The target is a Pseudomonas DNA-binding protein with a helix-turn-helix domain, and the sequence used here may cover only part of it. The site combines a short strand with neighbouring helices and loops, and the binder is a nanobody.

Target sequence: MRALQPKPTPSLPPVVQPSGDGAPHIRLTRKELEVMRWAMLGKSSWEIARILDCTESAVNYHFANIRVKFNVSSRWVALRQAAQMGLVKP

Starting nanobody: DVQLVESGGGLVQAGGSLRVSCAASGRTLDVYRVGWFRQAPGKEREFVAAIIWSTGGTYYADSVKGRFTISRDSAKNTVYLQMNSLKPEDTAVYYCAAYRFIDDPETDEIIIKSYWGQGTQVTVSS

This is the structural model for those sequences.
Amino acid sequence: MRALQPKPTPSLPPVVQPSGDGAPHIRLTRKELEVMRWAMLGKSSWEIARILDCTESAVNYHFANIRVKFNVSSRWVALRQAAQMGLVKP
Amino acid sequence: DVQLVESGGGLVQAGGSLRVSCAASGRTLDVYRVGWFRQAPGKEREFVAAIIWSTGGTYYADSVKGRFTISRDSAKNTVYLQMNSLKPEDTAVYYCAAYRFIDDPETDEIIIKSYWGQGTQVTVSS
């Protein structure tokens, strides 16, 4: 069951679209919001890890989730869209 | 639920103008931001403009500032995007979106609740 397919095909609609079962929402965890806010202030994953007292790997994991939730190719696109939408302040 | 229907797309020459409309129904928009995103073939969807329904505050992507104007008609529950000085790079499917941010006090999470139209094609020829 696990690792049955190492990479699903991304056929999801563009960012902030409903994810499927009729519930049109994206849910962002507190940690995902924290790493986004520090990144908007120009902090690297290393710096964010030290600020949040966690590993750099954990920070990168949160950005990977954010990228998937926003359905974008990079964290920088996700950050720009979040700022333009008013979710985070620059 | 909010239903959004875009209209007004079409073919226009570079330098021309076009107005697209987004009619909303289903519920009031007073807690929503309503805006436009666009997606060109082979590119990721990008923000264009949004209006905060309650205040009328407007926001624009840098690429469209001075050329595009977003507005609303509260009586008709409709948002307009007036696009002037159009360029071939403005060619895209334009999507209307109504979205809001909800704080979940139990989990300290934020939910982005959004509704999307099906899009309207804008094509700018040289």

All structures and effects on binding are a prediction model's best guesses, and none has been measured. Numbering is sequential along each chain, and residues belong to the binder unless marked as the target's. Each round modifies the reference, the best design so far, and is judged against it.

## Round 1: positions 99 and 104

What happens to affinity when Y99->H/D104->H is introduced? Predicted affinity falls sharply.

In CDR3, Y99 lies against target M85 and hydrogen-bonds to its backbone. The shorter histidine keeps only the packing. H104 gives up the aspartate's salt bridge to target R27, and the pose shifts. Either loss could matter.

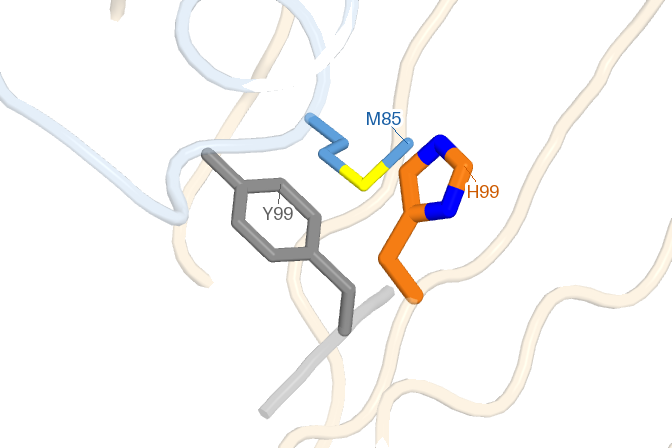
Y99->H beside target M85, with the old side chain gray, the new one orange and target residues blue. In every panel, a dashed line is a polar contact in that particular model; the text counts only contacts that most of the models share.

## Round 2: positions 99, 109, 112 and 115

Is Y99->L/E109->V/I112->M/Y115->W expected to keep, gain or lose binding? It is likely to lose a great deal.

No reliable complex emerges. Leucine lacks the hydroxyl of Y99, and valine cannot reproduce the salt bridge from E109 to target R27, but these are only candidate causes.

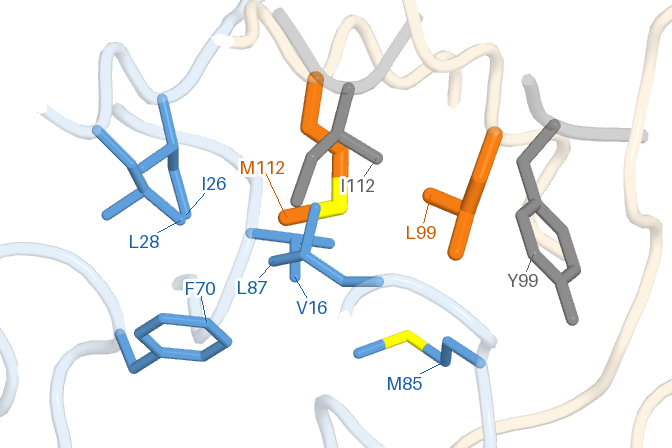
I112->M/Y99->L near target I26, L28 and M85.

## Round 3: positions 108 and 110

Is D108->Y/I110->V a stronger binder? Yes, it is predicted to be stronger, and it becomes the reference.

Y108 rests against target R30 without the former salt bridge. V110, like isoleucine, pairs its backbone with target L28 and touches target L33 and L87. K113 gains contact with target A23, while D104 loses its salt bridge. These contacts do not clearly explain the gain.

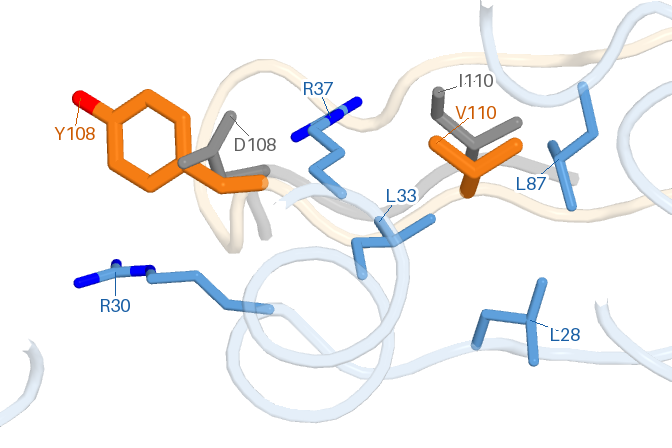
I110->V/D108->Y near target L28, R30, L33 and L87.

## Round 4: positions 33 and 110

How does affinity respond to R33->W/V110->K? Computed affinity drops steeply.

The variant has no dependable pose. In the reference, R33 of CDR1 bonds to the backbone of target M85, and V110 meets target leucines. A charged lysine plausibly suits that greasy patch poorly, though the tryptophan may also contribute.

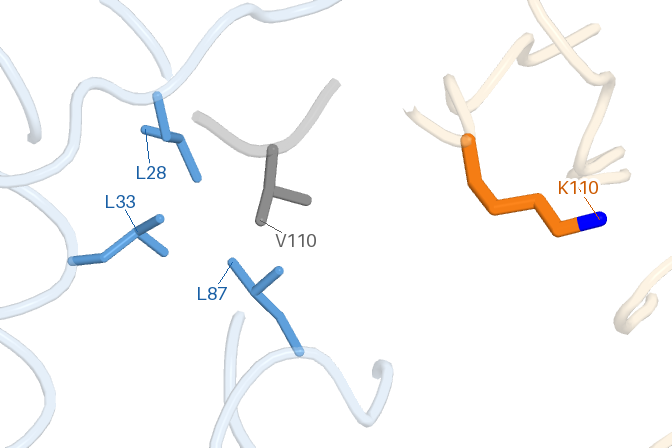
V110->K laid onto the reference pose, near target L28, L33 and L87.

## Round 5: positions 59 and 108

Should Y59->R/Y108->D keep, gain or lose binding? It is predicted to keep it, and the reference stays.

In CDR2, Y59 only grazes target Q84, whereas the long arginine hydrogen-bonds to the backbone of target A83. D108 touches target R30 as tyrosine does, with no salt bridge. The substitutions may each be neutral or may cancel.

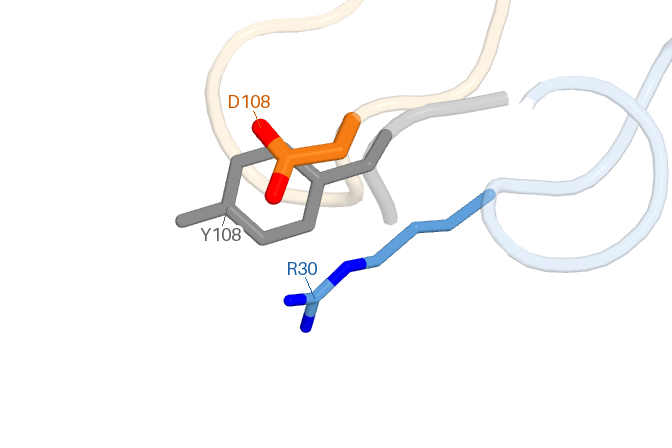
Y108->D beside target R30, with the old binder laid onto the new pose.

## Round 6: positions 110 and 112

Does V110->F/I112->L bind more strongly? No, it is modelled as far weaker.

Both backbone bonds to the target strand survive, but F110 loses target L87, and L112 trades target L28 for target M85. The pose shifts and Y99 loses its hydrogen bond, suggesting that this patch needs the right shape as well as hydrophobicity.

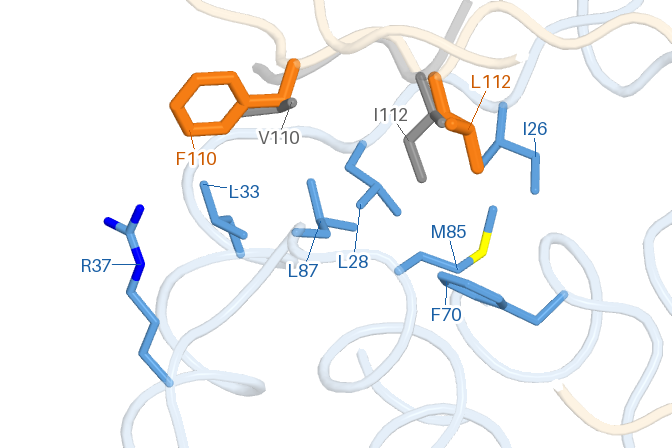
I112->L/V110->F near target I26, L28, L33 and M85.

## Round 7: positions 99 and 112

What does Y99->N/I112->T do to affinity? It falls a long way in the prediction.

The binder cannot be placed with confidence. Both new side chains are smaller and more polar, so they probably cover target M85, I26 and L28 less well.

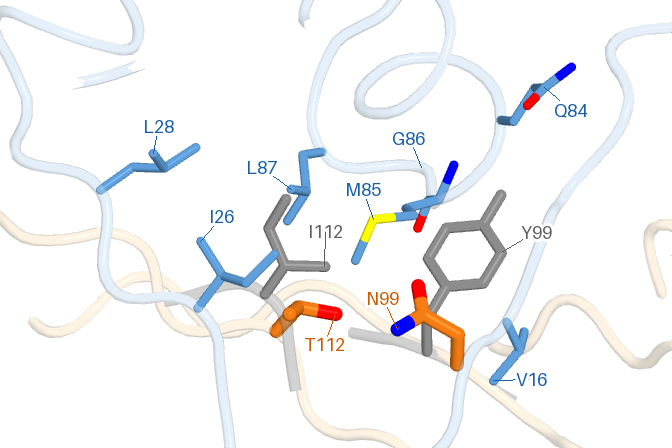
I112->T/Y99->N near target I26, L28 and M85.

## Round 8: positions 101 and 112

Would F101->Y/I112->L keep, gain or lose binding? A large loss is expected.

Although both substitutions are conservative, no trustworthy pose results. F101 sits against target M85, G86 and L87, where an added hydroxyl may fit badly. Leucine at 112 also features in round 6, hinting that isoleucine's branching matters.

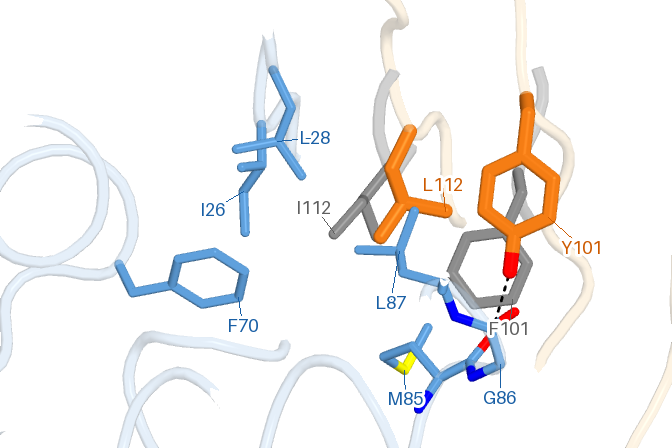
I112->L/F101->Y near target I26, M85, G86 and L87.

## Round 9: positions 59, 110, 113 and 115

What happens to affinity with Y59->E/V110->Y/K113->Q/Y115->L? Predicted affinity falls sharply.

E59 meets target Q84, while L115 retains target A23 and Q113 leaves it. Y110 keeps valine's contacts, but E109 loses target T29 and I112 moves from target L28 to target L87. As in round 6, a ring at 110 may displace its neighbours.

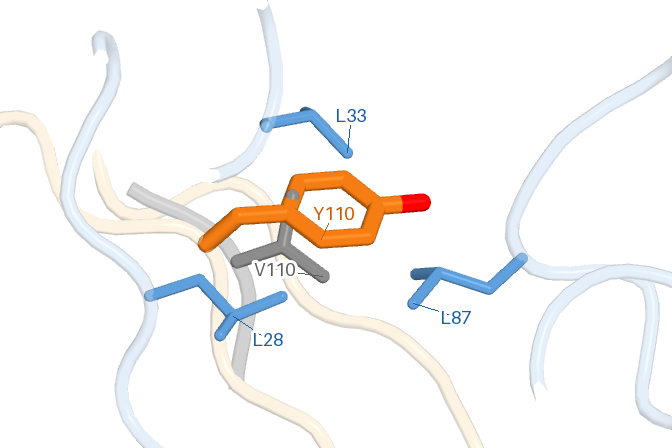
V110->Y near target L28, L33 and L87.

## Round 10: positions 107 and 112

Is T107->Y/I112->Y a stronger binder? No, it is computed to be much weaker.

Its placement is uncertain. In the reference, T107 merely brushes target R30, while I112 nestles against target I26 and L28, so crowding at 112 seems the likelier cause.

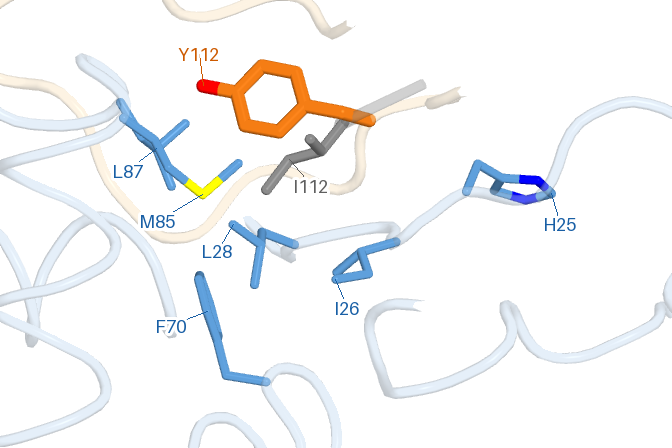
I112->Y laid onto the reference pose, near target I26, L28 and F70.

## Round 11: positions 99 and 109

Is Y99->E/E109->M likely to keep, gain or lose binding? It is predicted to lose heavily.

No convincing complex forms. Glutamate would put a charge where a ring covers target M85, and methionine removes the charge that pairs with target R27. Either could be responsible.

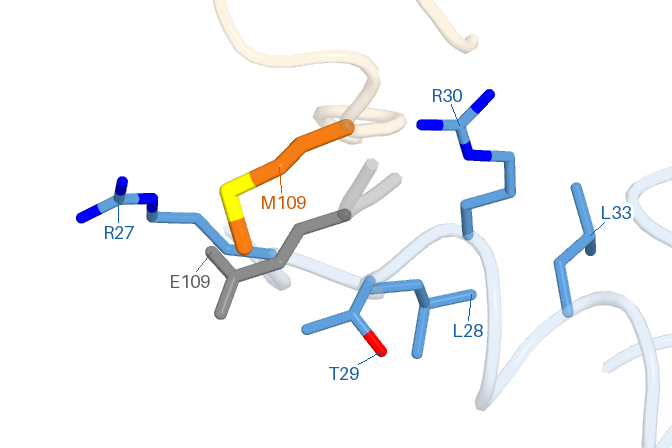
E109->M near target R27, L28 and T29.

## Round 12: positions 99, 108, 110 and 113

Does Y99->W/Y108->D/V110->T/K113->E bind more strongly? Yes, it is modelled as stronger, and all four substitutions enter the reference.

W99 preserves both the packing and the hydrogen bond at target M85. T110 keeps its backbone bond but loses valine's packing, and E113 meets target H25 in place of target A23. D108 and D104 regain salt bridges to target R30 and R27, while Y59 bonds to the backbone of target Q84. Better charge matching may help, though no substitution is isolated.

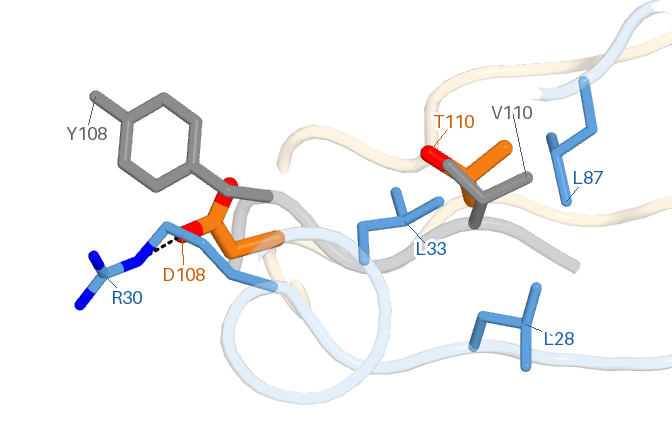
V110->T/Y108->D near target L28, R30, L33 and L87.

## Round 13: positions 99, 101, 108 and 110

How does affinity change with W99->F/F101->L/D108->R/T110->I? Computed affinity drops steeply.

F99 has no side-chain donor for the backbone of target M85, and L101 holds only target L87. R108 replaces a salt bridge with a like charge beside target R30. I110 recovers hydrophobic contacts in the shifted pose, apparently too little to compensate.

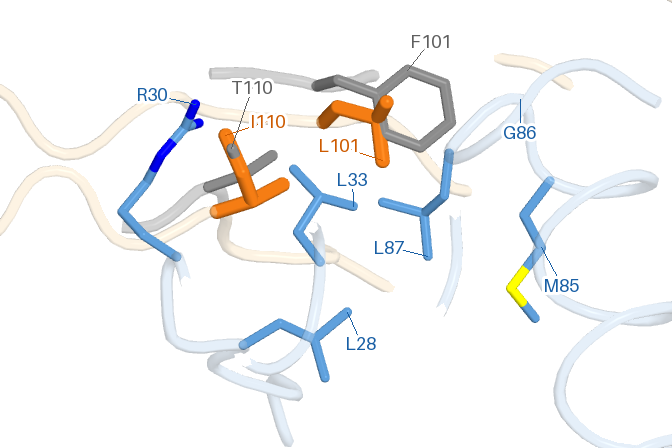
T110->I/F101->L near target L33, M85, G86 and L87.

## Round 14: positions 107, 108, 112 and 115

Should T107->K/D108->Q/I112->S/Y115->R keep, gain or lose binding? A large loss is expected.

Without a reliable pose, the reasons are tentative. Serine is probably too small and polar to replace I112 against target I26 and F70. The loop also becomes more positive near target R27 and R30.

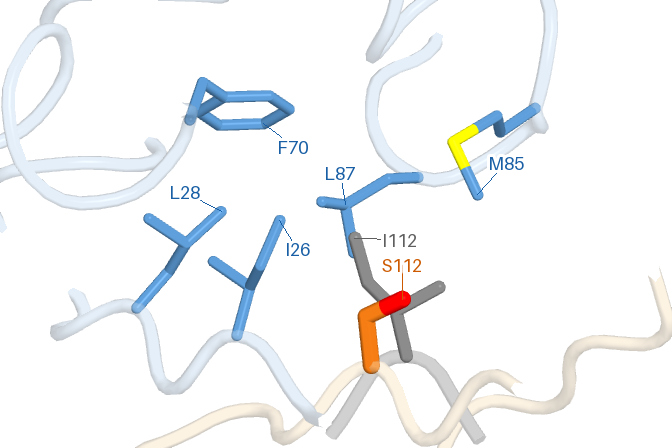
I112->S near target I26, L28 and F70.

## Round 15: positions 59, 101, 110 and 113

Is Y59->F/F101->V/T110->S/E113->L a stronger binder? No, it is predicted to be far weaker.

Lacking a hydroxyl, F59 loses the bond to target Q84. V101 lets go of target M85 and G86, as leucine does in round 13, suggesting that the ring's reach matters. S110 keeps its backbone bond, but the pose shifts, L113 moves to target A23 and D104 loses its salt bridge.

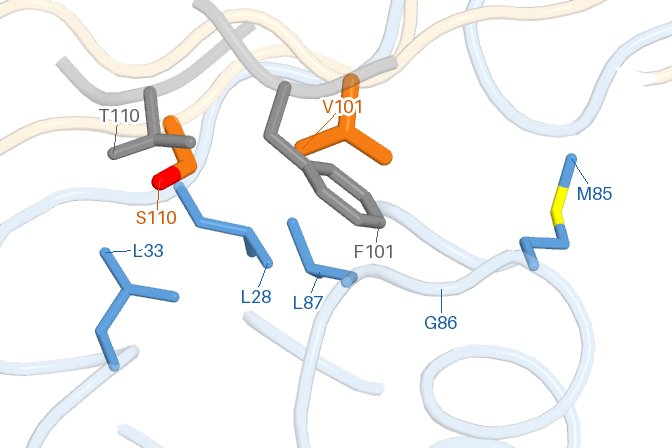
T110->S/F101->V near target L28, L33, M85 and L87.

## Round 16: positions 113 and 115

What does E113->Y/Y115->E do to affinity? Modelled affinity falls.

Y113 adds target P24 to the existing contact with target H25, but E115 leaves that histidine, and S114 moves its backbone bond from target H25 to target P24. The ring may be more useful at 115.

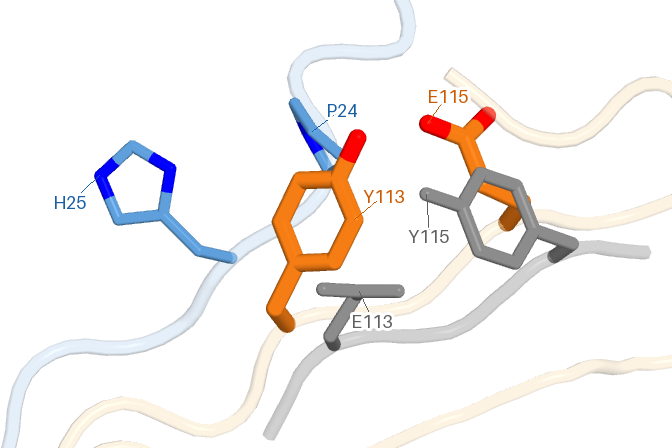
E113->Y/Y115->E beside target P24 and H25.

## Round 17: positions 59 and 103

Would Y59->R/D103->Y keep, gain or lose binding? It is expected to gain, and it becomes the reference.

R59 exchanges tyrosine's bond to target Q84 for packing there and a bond to the backbone of target A83. The pose shifts, and T107 bonds to target R27. Neither residue at 103 makes a lasting contact, yet arginine cannot take sole credit: it is never tested alone, and round 5 shows no net gain.

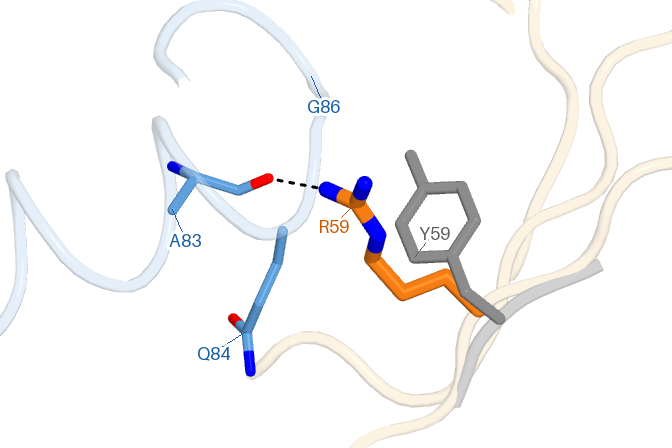
Y59->R near target A83, Q84 and G86, with the old binder laid onto the new pose.

## Round 18: positions 107 and 110

Does T107->E/T110->M bind more strongly? No, it is predicted to bind about as well, and the reference stays.

E107 loses the hydrogen bond to target R27, while flexible M110 keeps the backbone pairing and reaches target L33. The two effects may offset each other.

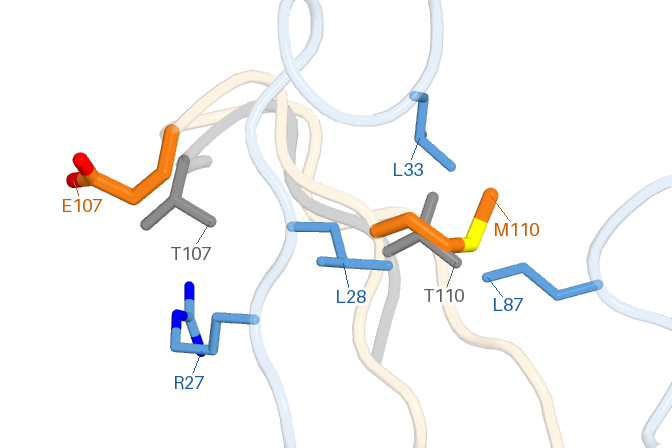
T110->M/T107->E near target R27, L28 and L33.

## The resulting design

The best design comes from round 17 and is predicted to bind far better than the start. It carries Y59->R/Y99->W/D103->Y/I110->T/K113->E.

Final nanobody: DVQLVESGGGLVQAGGSLRVSCAASGRTLDVYRVGWFRQAPGKEREFVAAIIWSTGGTRYADSVKGRFTISRDSAKNTVYLQMNSLKPEDTAVYYCAAWRFIYDPETDETIIESYWGQGTQVTVSS

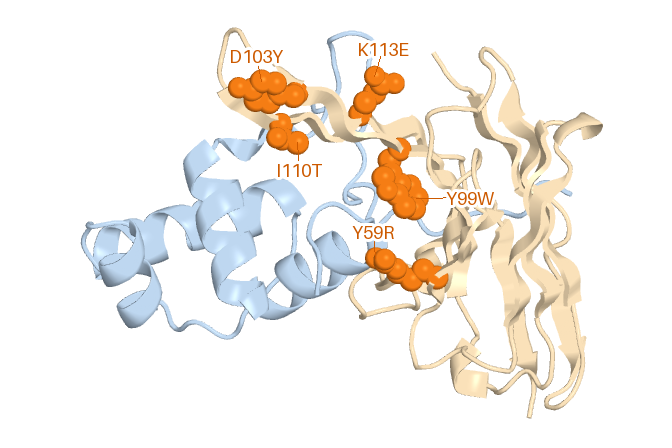
The final complex, with the target pale blue, the binder pale orange and side chains that differ from the start as orange spheres.

The predictions favor a CDR3 whose backbone pairs with target L28 and I26 through positions 110 and 112. Isoleucine suits 112, while 110 accepts isoleucine, valine, threonine or methionine. Around target M85, they favor an aromatic hydrogen-bond donor at 99 and phenylalanine at 101. Acidic residues at 104, 108 and 109 complement target R27 and R30, although 108 also accepts tyrosine. R59, Y115 and the unvaried framework residues F37, E44, R45 and F47 extend the interface.

Since substitutions always come in groups, the warnings are inferences. The predictions argue against replacing I112, putting a ring or lysine at 110, shrinking 99 or 101, removing the acid at 109, and adding positive charge near the target's arginines.